The target is an HPt (histidine phosphotransfer) domain-containing protein from an unclassified betaproteobacterium. The site is a mostly helical surface, where a hydrophobic patch of L25, L28, V65 and Y69 lies near polar residues such as N35, R36, H60, R61 and S68.

Target sequence: MIILHCYRSHRMPEAFETVVVPRELETLIPAFLANRGKELDALRAALAAANFTQLREIGHRMKGVGASYGFTRISSIGAQIESAARSLDRVALAGQIEAYAGHLRSVRVVYG

The binder is a nanobody, starting from this sequence: EVQLVESGGGLVQAGGSLRLSCVASGIKSDTAIIAWYRQPPGNERDWVATILLNRKVYADSVKGRFTVSRDNAKNTLYLQMNSLEPEDTATYYCWDEENDIWGQGTLVTVSS

Here is the predicted structure of the unmutated complex.
Amino acid sequence: MIILHCYRSHRMPEAFETVVVPRELETLIPAFLANRGKELDALRAALAAANFTQLREIGHRMKGVGASYGFTRISSIGAQIESAARSLDRVALAGQIEAYAGHLRSVRVVYG
Amino acid sequence: EVQLVESGGGLVQAGGSLRLSCVASGIKSDTAIIAWYRQPPGNERDWVATILLNRKVYADSVKGRFTVSRDNAKNTLYLQMNSLEPEDTATYYCWDEENDIWGQGTLVTVSS
């Protein structure tokens, strides 16, 4: 197990964000997370295009998707994207989209 | 190729019941991740319930009154709505998260 020594210099130093997911959902989680990556790409594209309607709609769906899978941070970020899109607040939108990217990078799924 | 069609909406008095159907075509029913949403008049869509494999998750506002179920042989999801309140008045939609496809909606009106 020499991998640990080589990889210290290549790791991002950040805390994990643990999400406990019911074990029966385990087979769905890889696709769920892949879809969050597509969703992040869509958010970035919508912000670049100043498409506030699309930003609001994606944010609202993030609220429901987070609630459905038990990812409360996704729901919270979605709510803030939805609100910022209504206000046409590009700075808040950019901040929340990057928070989403950070969350997806740091999330650790545990099954229980 | 993927299509969702809702039905079963109508006018009902407060305290009454309705059962909505969502017929899915072009989707493998045993792996489908479909959620119910509702859009009250003049408002945005809100998440209502999701069925994930055999797991059922509900918004707090409908918990204990609404039940979601699936008939895989018919590729149909159901939303049983009991103890309806005027605040449940909305157009109800089903949504396929993976393909980002919505049905056309079915109107539920709950009179006092």

Residues are numbered sequentially along each chain, not by an antibody scheme. All structures and binding outcomes here are computed predictions, not measurements. Each trial modifies the incumbent, the best design so far, and is compared with it.

## Trial 1

L53V/D100N alters a CDR2 leucine that packs on target L28 and a CDR3 aspartate that forms a salt bridge with target R61. The modelled interaction stays about the same, and the starting design remains the incumbent. V53 only grazes target E24 and L28, and N100 hardly reaches R61. Neither original contact appears essential.

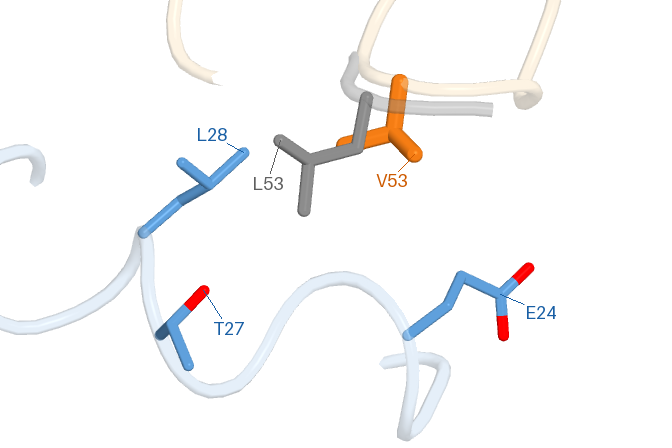
L53V near target E24 and L28, with the old side chain in gray, the new one in orange and target residues in blue. Throughout, dashed lines are the polar contacts of just the one model drawn; the text follows the consensus of the predictions, so the two can differ.

## Trial 2

I33P/L52Y/L53Y replaces aliphatic residues on the hydrophobic patch: in CDR1, I33 rests on target Y69, while in CDR2, L52 touches L25, L28 and Y69, and L53 touches L28. The set is predicted to weaken binding greatly and is dropped. Y52 keeps L25 and L28 and hydrogen bonds to the backbone of target S68, but P33 and Y53 make little or no contact. Lost packing on Y69 may contribute, as may proline's constraint on the backbone.

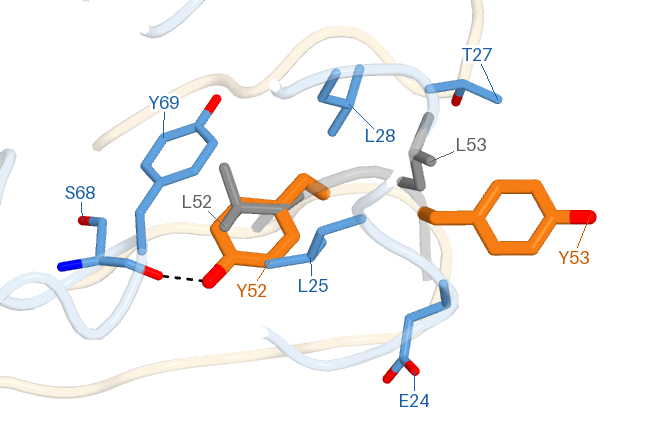
L52Y and L53Y with target L25, L28, S68 and Y69.

## Trial 3

In T50I/L53G, the CDR2 threonine being replaced packs against and hydrogen bonds to target S68, and the leucine lies on target L28. The modelled interaction gets much weaker, so neither is kept. I50 packs on target G64 and S68 but has no hydroxyl for the hydrogen bond, and G53 makes no lasting contact. Either loss could be responsible.

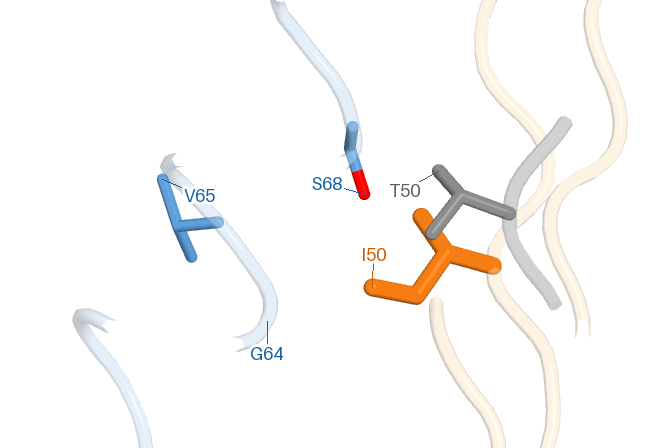
T50I with target G64, V65 and S68.

## Trial 4

L52T/R55Y/E98N changes L52 on the hydrophobic patch, R55 against target P22 and L25, and E98, which only brushes target N35. The combination is predicted to weaken binding and is discarded. Y55 keeps the arginine's partners and N98 gains a hydrogen bond to N35, but T52 loses target L25. Reduced coverage of the patch may outweigh the new bond.

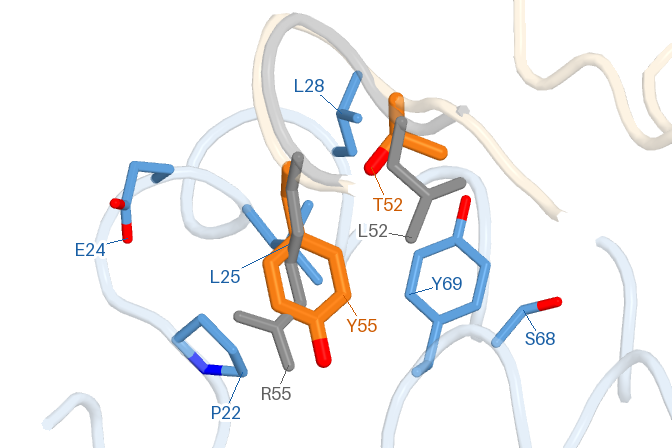
R55Y and L52T with target P22, L25, L28 and Y69.

## Trial 5

T50I/D100N removes the binder's hydroxyl that bonds to target S68 and the charge that pairs with target R61. The modelled interaction gets far weaker, and the incumbent stands. I50 again packs on target G64 and S68, and N100 hardly contacts R61. Since D100N was tolerated in trial 1, T50I is the likely cause: a larger, nonpolar side chain seems a poor fit against this serine.

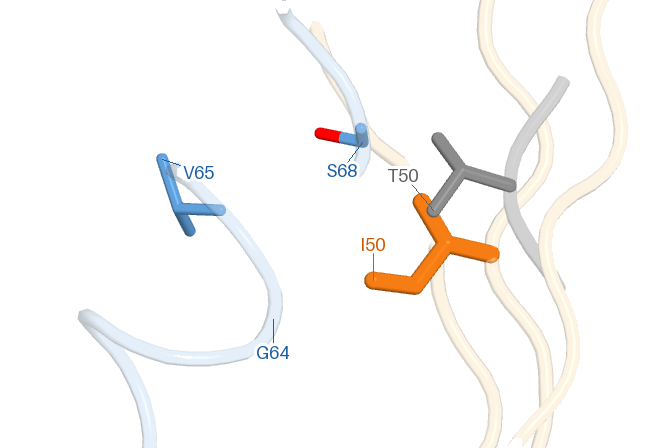
T50I beside target G64 and S68.

## Trial 6

L52Y/L53Y/D100P replaces both CDR2 leucines on the hydrophobic patch and the aspartate paired with target R61. This is predicted to weaken binding severely and is rejected. The variant cannot be placed reliably on the target, so contacts offer no explanation. The tyrosine pair, shared with trial 2, may be too bulky, though the proline could also distort CDR3.

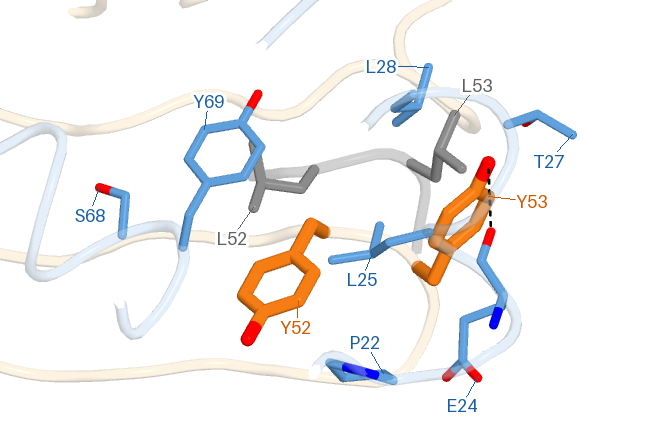
L52Y and L53Y with target L25, L28 and Y69.

## Trial 7

E97D/E98N shortens adjacent CDR3 glutamates, the first salt-bridged to target R36 and the second just reaching target N35. The pair is predicted to strengthen binding and becomes the incumbent. D97 keeps the salt bridge while adding packing and a hydrogen bond with N35, and N98 also hydrogen bonds to N35. Shorter polar side chains probably fit this spot more closely, although their separate contributions are unknown.

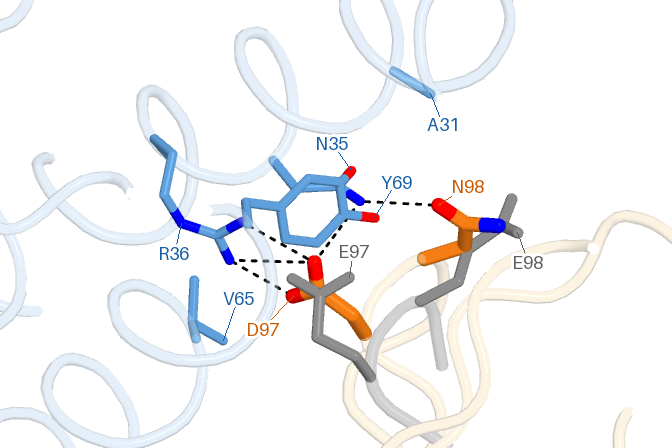
E97D and E98N with target N35 and R36.

## Trial 8

S29L/A32G/I33L falls in CDR1, where S29 and A32 have no stable contact and I33 packs on target Y69. The modelled interaction gets stronger, and all three substitutions are carried forward. L33 reaches target V65 as well as Y69, G32 grazes L28 and Y69, and L29 stays clear of the target. The binder's framework contacts near target R56 and H60 also rearrange. Leucine's wider reach is a plausible reason, but glycine could help the loop settle too.

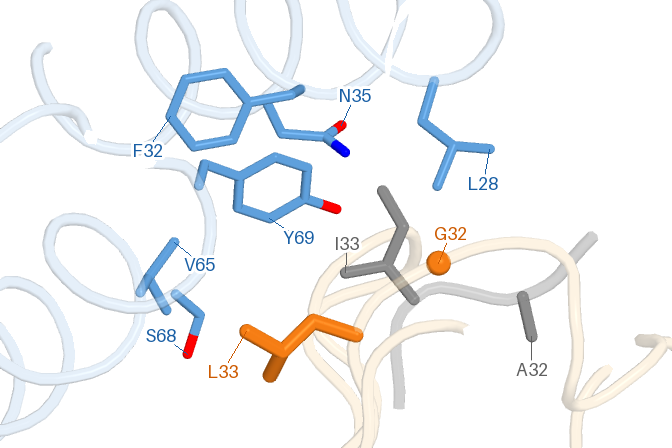
I33L and A32G with target L28, V65 and Y69.

## Trial 9

R55S/D97F/D100W replaces three charged binder residues. R55 now touches target L25 and the S68 backbone, D97 pairs with R36 and packs on V65, and D100 pairs with R61. The modelled interaction gets drastically weaker, and the set is dropped. No dependable binding position emerges. Large aromatics in place of both aspartates would leave the target's arginines without those partners and might crowd them.

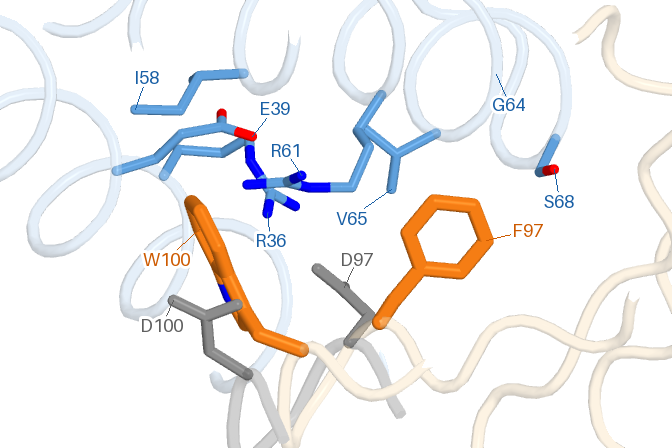
D97F and D100W with target R36, R61 and V65.

## Trial 10

T31S/L33F/L53G alters T31, in slight contact with target L28; L33, on V65 and Y69; and L53, on L25 and L28. Together they are predicted to weaken binding, and none is kept. S31 changes little, F33 adds target S68, and G53 only skims E24 and L25. Lost leucine packing or an oversized ring at position 33 could explain the result.

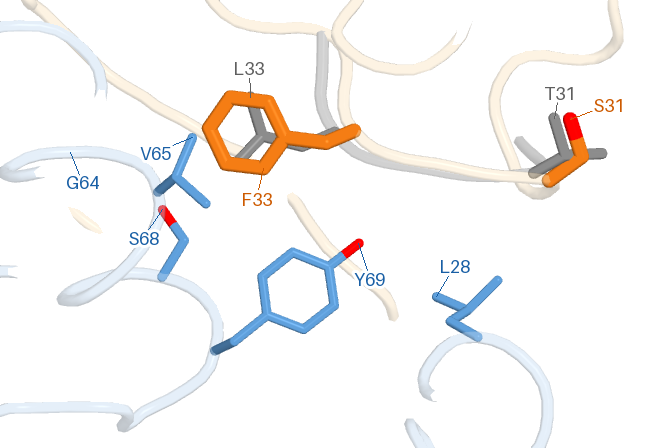
L33F and T31S with target L28, V65, S68 and Y69.

## Trial 11

L33V/R55H/D97Y changes the binder's contacts with target V65 and Y69 (L33), L25 and S68 (R55), and R36 and V65 (D97). The modelled interaction gets weaker, leaving the incumbent in place. V33 trades V65 for target L28, and H55 keeps L25 and makes a backbone hydrogen bond with E24. Y97 packs broadly and hydrogen bonds to R36, but this may not repay the lost salt bridge. Binder Y37 also loses its packing on target H60 and R61.

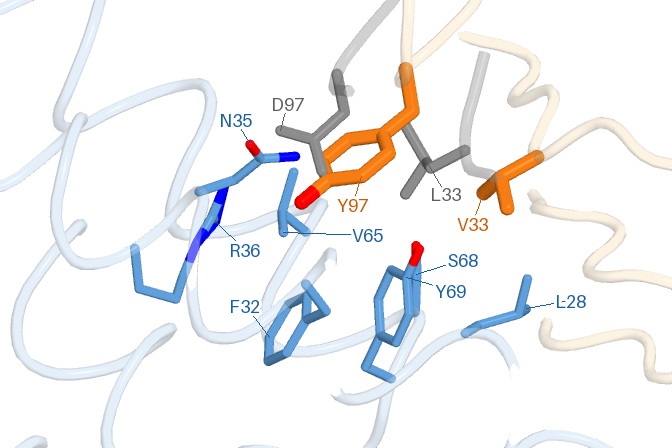
D97Y and L33V with target L28, R36, V65 and Y69.

## Trial 12

L33T/T50S/R55K replaces L33 on target V65 and Y69, T50, by now only lightly touching S68, and R55 at L25 and S68. Predicted binding is essentially unchanged, and the substitutions are not adopted. All three new residues make only marginal contact, so the contacts do not explain the tolerance. Unlike isoleucine, serine at least keeps position 50 small and polar.

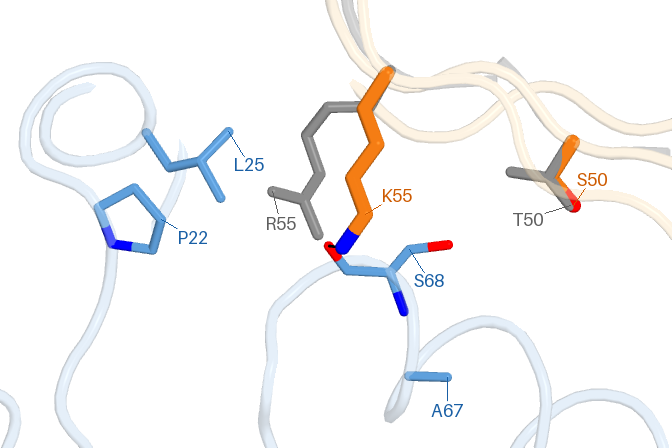
R55K and T50S with target L25, A67 and S68.

## Trial 13

L52I/L53H/N98Y alters L52, packed on target L25, S68 and Y69; L53, on L25 and L28; and N98, bonded to N35. The trial is predicted to weaken binding sharply and is set aside. I52 retains the same partners, H53 shifts from L28 toward target E24, and Y98 loses the hydrogen bond. Rings at positions 53 and 98 may fit poorly, but the blame cannot be divided.

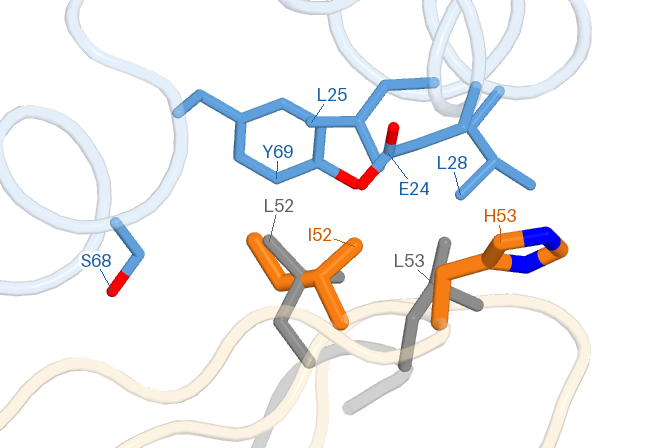
L52I and L53H with target E24, L25, L28 and Y69.

## Trial 14

G32Y/L33W/W95M replaces G32, which grazes target L28 and Y69; L33, on V65 and Y69; and the CDR3 tryptophan lying on R61 and V65. The modelled interaction gets much weaker, and the variant is discarded. Y32 finds no stable partner, W33 adds target S68, and M95 keeps only R61. Added bulk in CDR1 probably cannot replace the broad surface of W95 and may disturb the fit.

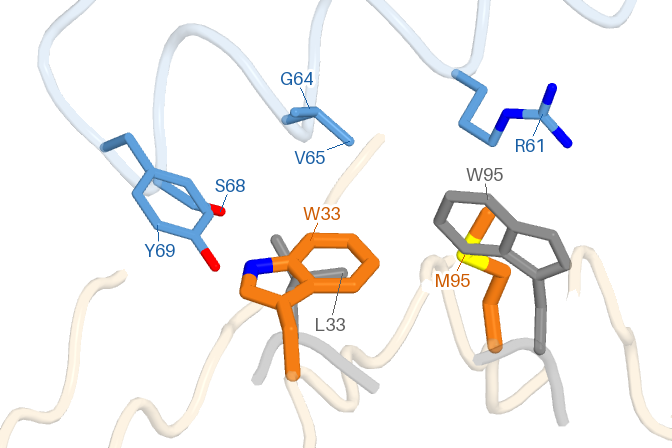
L33W and W95M with target R61, V65, S68 and Y69.

## Trial 15

T31D/N54R/V57D puts charges at the binder's periphery, where T31 brushes target L28 and the CDR2 residues N54 and V57 have no consistent contact. The set is predicted to strengthen binding and becomes the incumbent. D31 packs on L28 as binder L53 leaves it, D57 just reaches target S68, and R54 has no steady partner. These modest changes do not clearly explain the gain, which may be indirect.

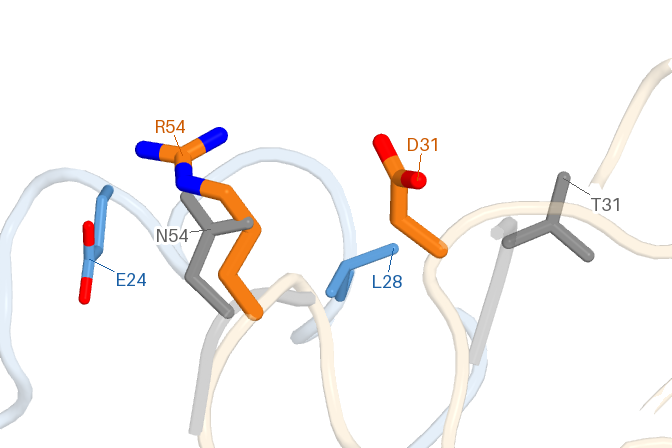
T31D and N54R with target E24 and L28.

## Trial 16

D31R/D100T removes the aspartate resting on target L28 and the one paired with target R61. The modelled interaction holds roughly level, so the incumbent stays. R31 makes little contact, T100 packs on target N35, and binder N98 loses its bond to N35. A new salt bridge from binder D46 to target R56 may compensate. As in trial 1, the charge at position 100 looks dispensable.

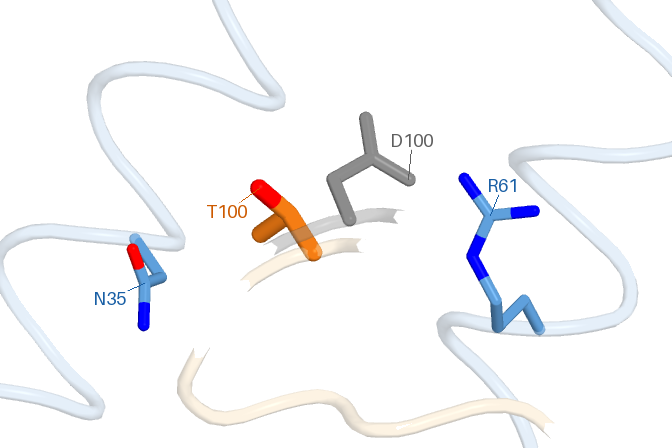
D100T with target N35 and R61.

## Trial 17

L33N/R55Y changes the leucine on target V65 and Y69 and the arginine, which now forms a salt bridge with target E24. The pair is predicted to weaken binding and is not kept. N33 hydrogen bonds to target S68 and retains Y69 but loses V65, while Y55 hydrogen bonds to E24 and packs on E24 and L25. These neutral bonds may be worth less than the packing and charge pairing they replace.

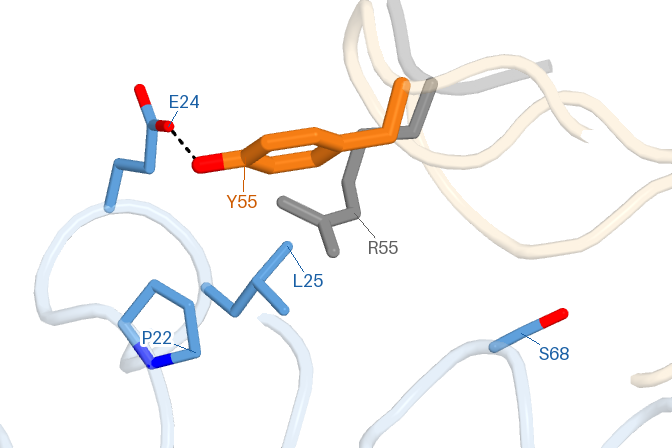
R55Y with target E24 and L25.

## Trial 18

L33K/R54P/D97G replaces L33 on target V65 and Y69, R54, which has no stable contact, and D97, paired with target R36. The modelled interaction gets far weaker, and the incumbent is retained. The variant's position on the target is too uncertain to read contacts from. A charge on the hydrophobic patch, a stiffened CDR2 and a missing salt bridge are all possible causes.

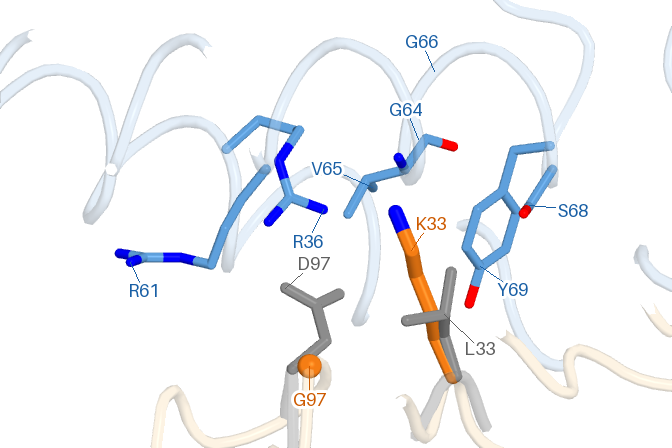
L33K and D97G, laid onto the earlier design's pose, with target R36, V65 and Y69.

## Trial 19

L52M/L53K/N98T alters L52 on target L25, S68 and Y69, L53 on E24 and L25, and N98, bonded to N35. This is predicted to weaken binding and is dropped. M52 reaches further, to target L28 and F32, K53 hydrogen bonds to the E24 backbone, and T98 keeps the N35 bond. However, position 53 loses its packing and binder R45 loses target R56 and E57, which may outweigh the gains.

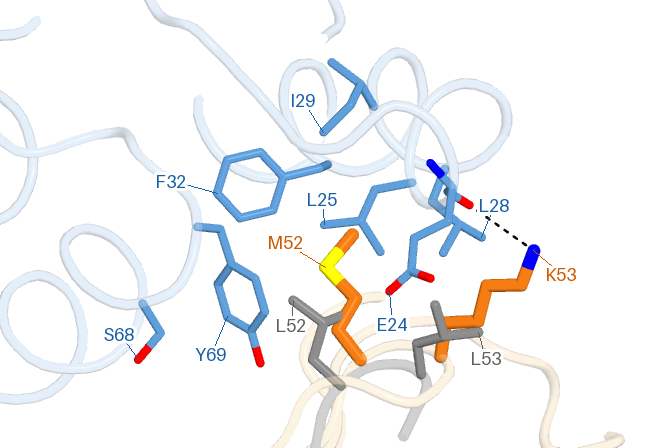
L52M and L53K with target E24, L25, L28, F32 and Y69.

## The resulting design

The best design comes from trial 15 and carries S29L/T31D/A32G/I33L/N54R/V57D/E97D/E98N. Its interface is modelled with confidence, and it is predicted to bind far more strongly than the starting design.

Final sequence: EVQLVESGGGLVQAGGSLRLSCVASGIKLDDGLIAWYRQPPGNERDWVATILLRRKDYADSVKGRFTVSRDNAKNTLYLQMNSLEPEDTATYYCWDDNNDIWGQGTLVTVSS

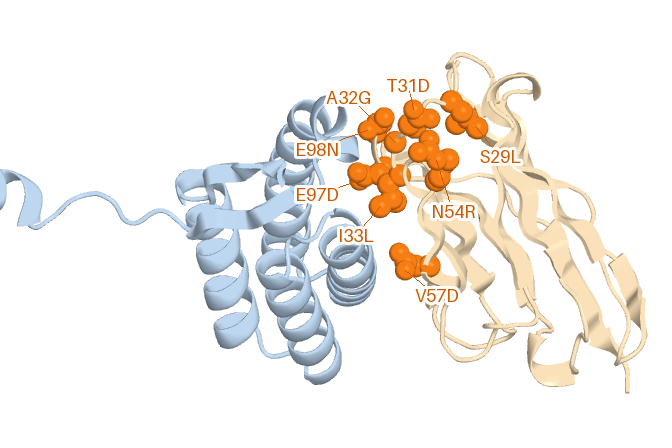
The final complex, with the target in pale blue, the binder in pale orange and side chains that differ from the start as orange spheres.

## What the predictions favor

On the target's hydrophobic patch, the predictions favor medium aliphatic side chains: binder L33 on V65 and Y69, L52 on L25 and Y69, and L53 on L25. Threonine at 33 and valine at 53 appear tolerable. Beside target S68, binder position 50 seems to need a small hydroxyl-bearing residue.

Around the patch, they favor matched polar partners, especially binder D97 with target R36 and N98 with N35. Binder R55 pairs with target E24 and D100 with R61, though both can be replaced in some combinations. Binder W95 covers target R61 and V65. The framework, never varied here, supplies the rest: Y37, W47 and W102 pack around target H60 and R61, E44 pairs with R56 and R86, and R45 pairs with E57.

The predictions argue against isoleucine at binder position 50, aromatics at 33, 52, 53 or 97, glycine at 53, loss of the acid at 97, and prolines at the loop positions tried. Because every trial combines substitutions, these are patterns across variants rather than isolated effects.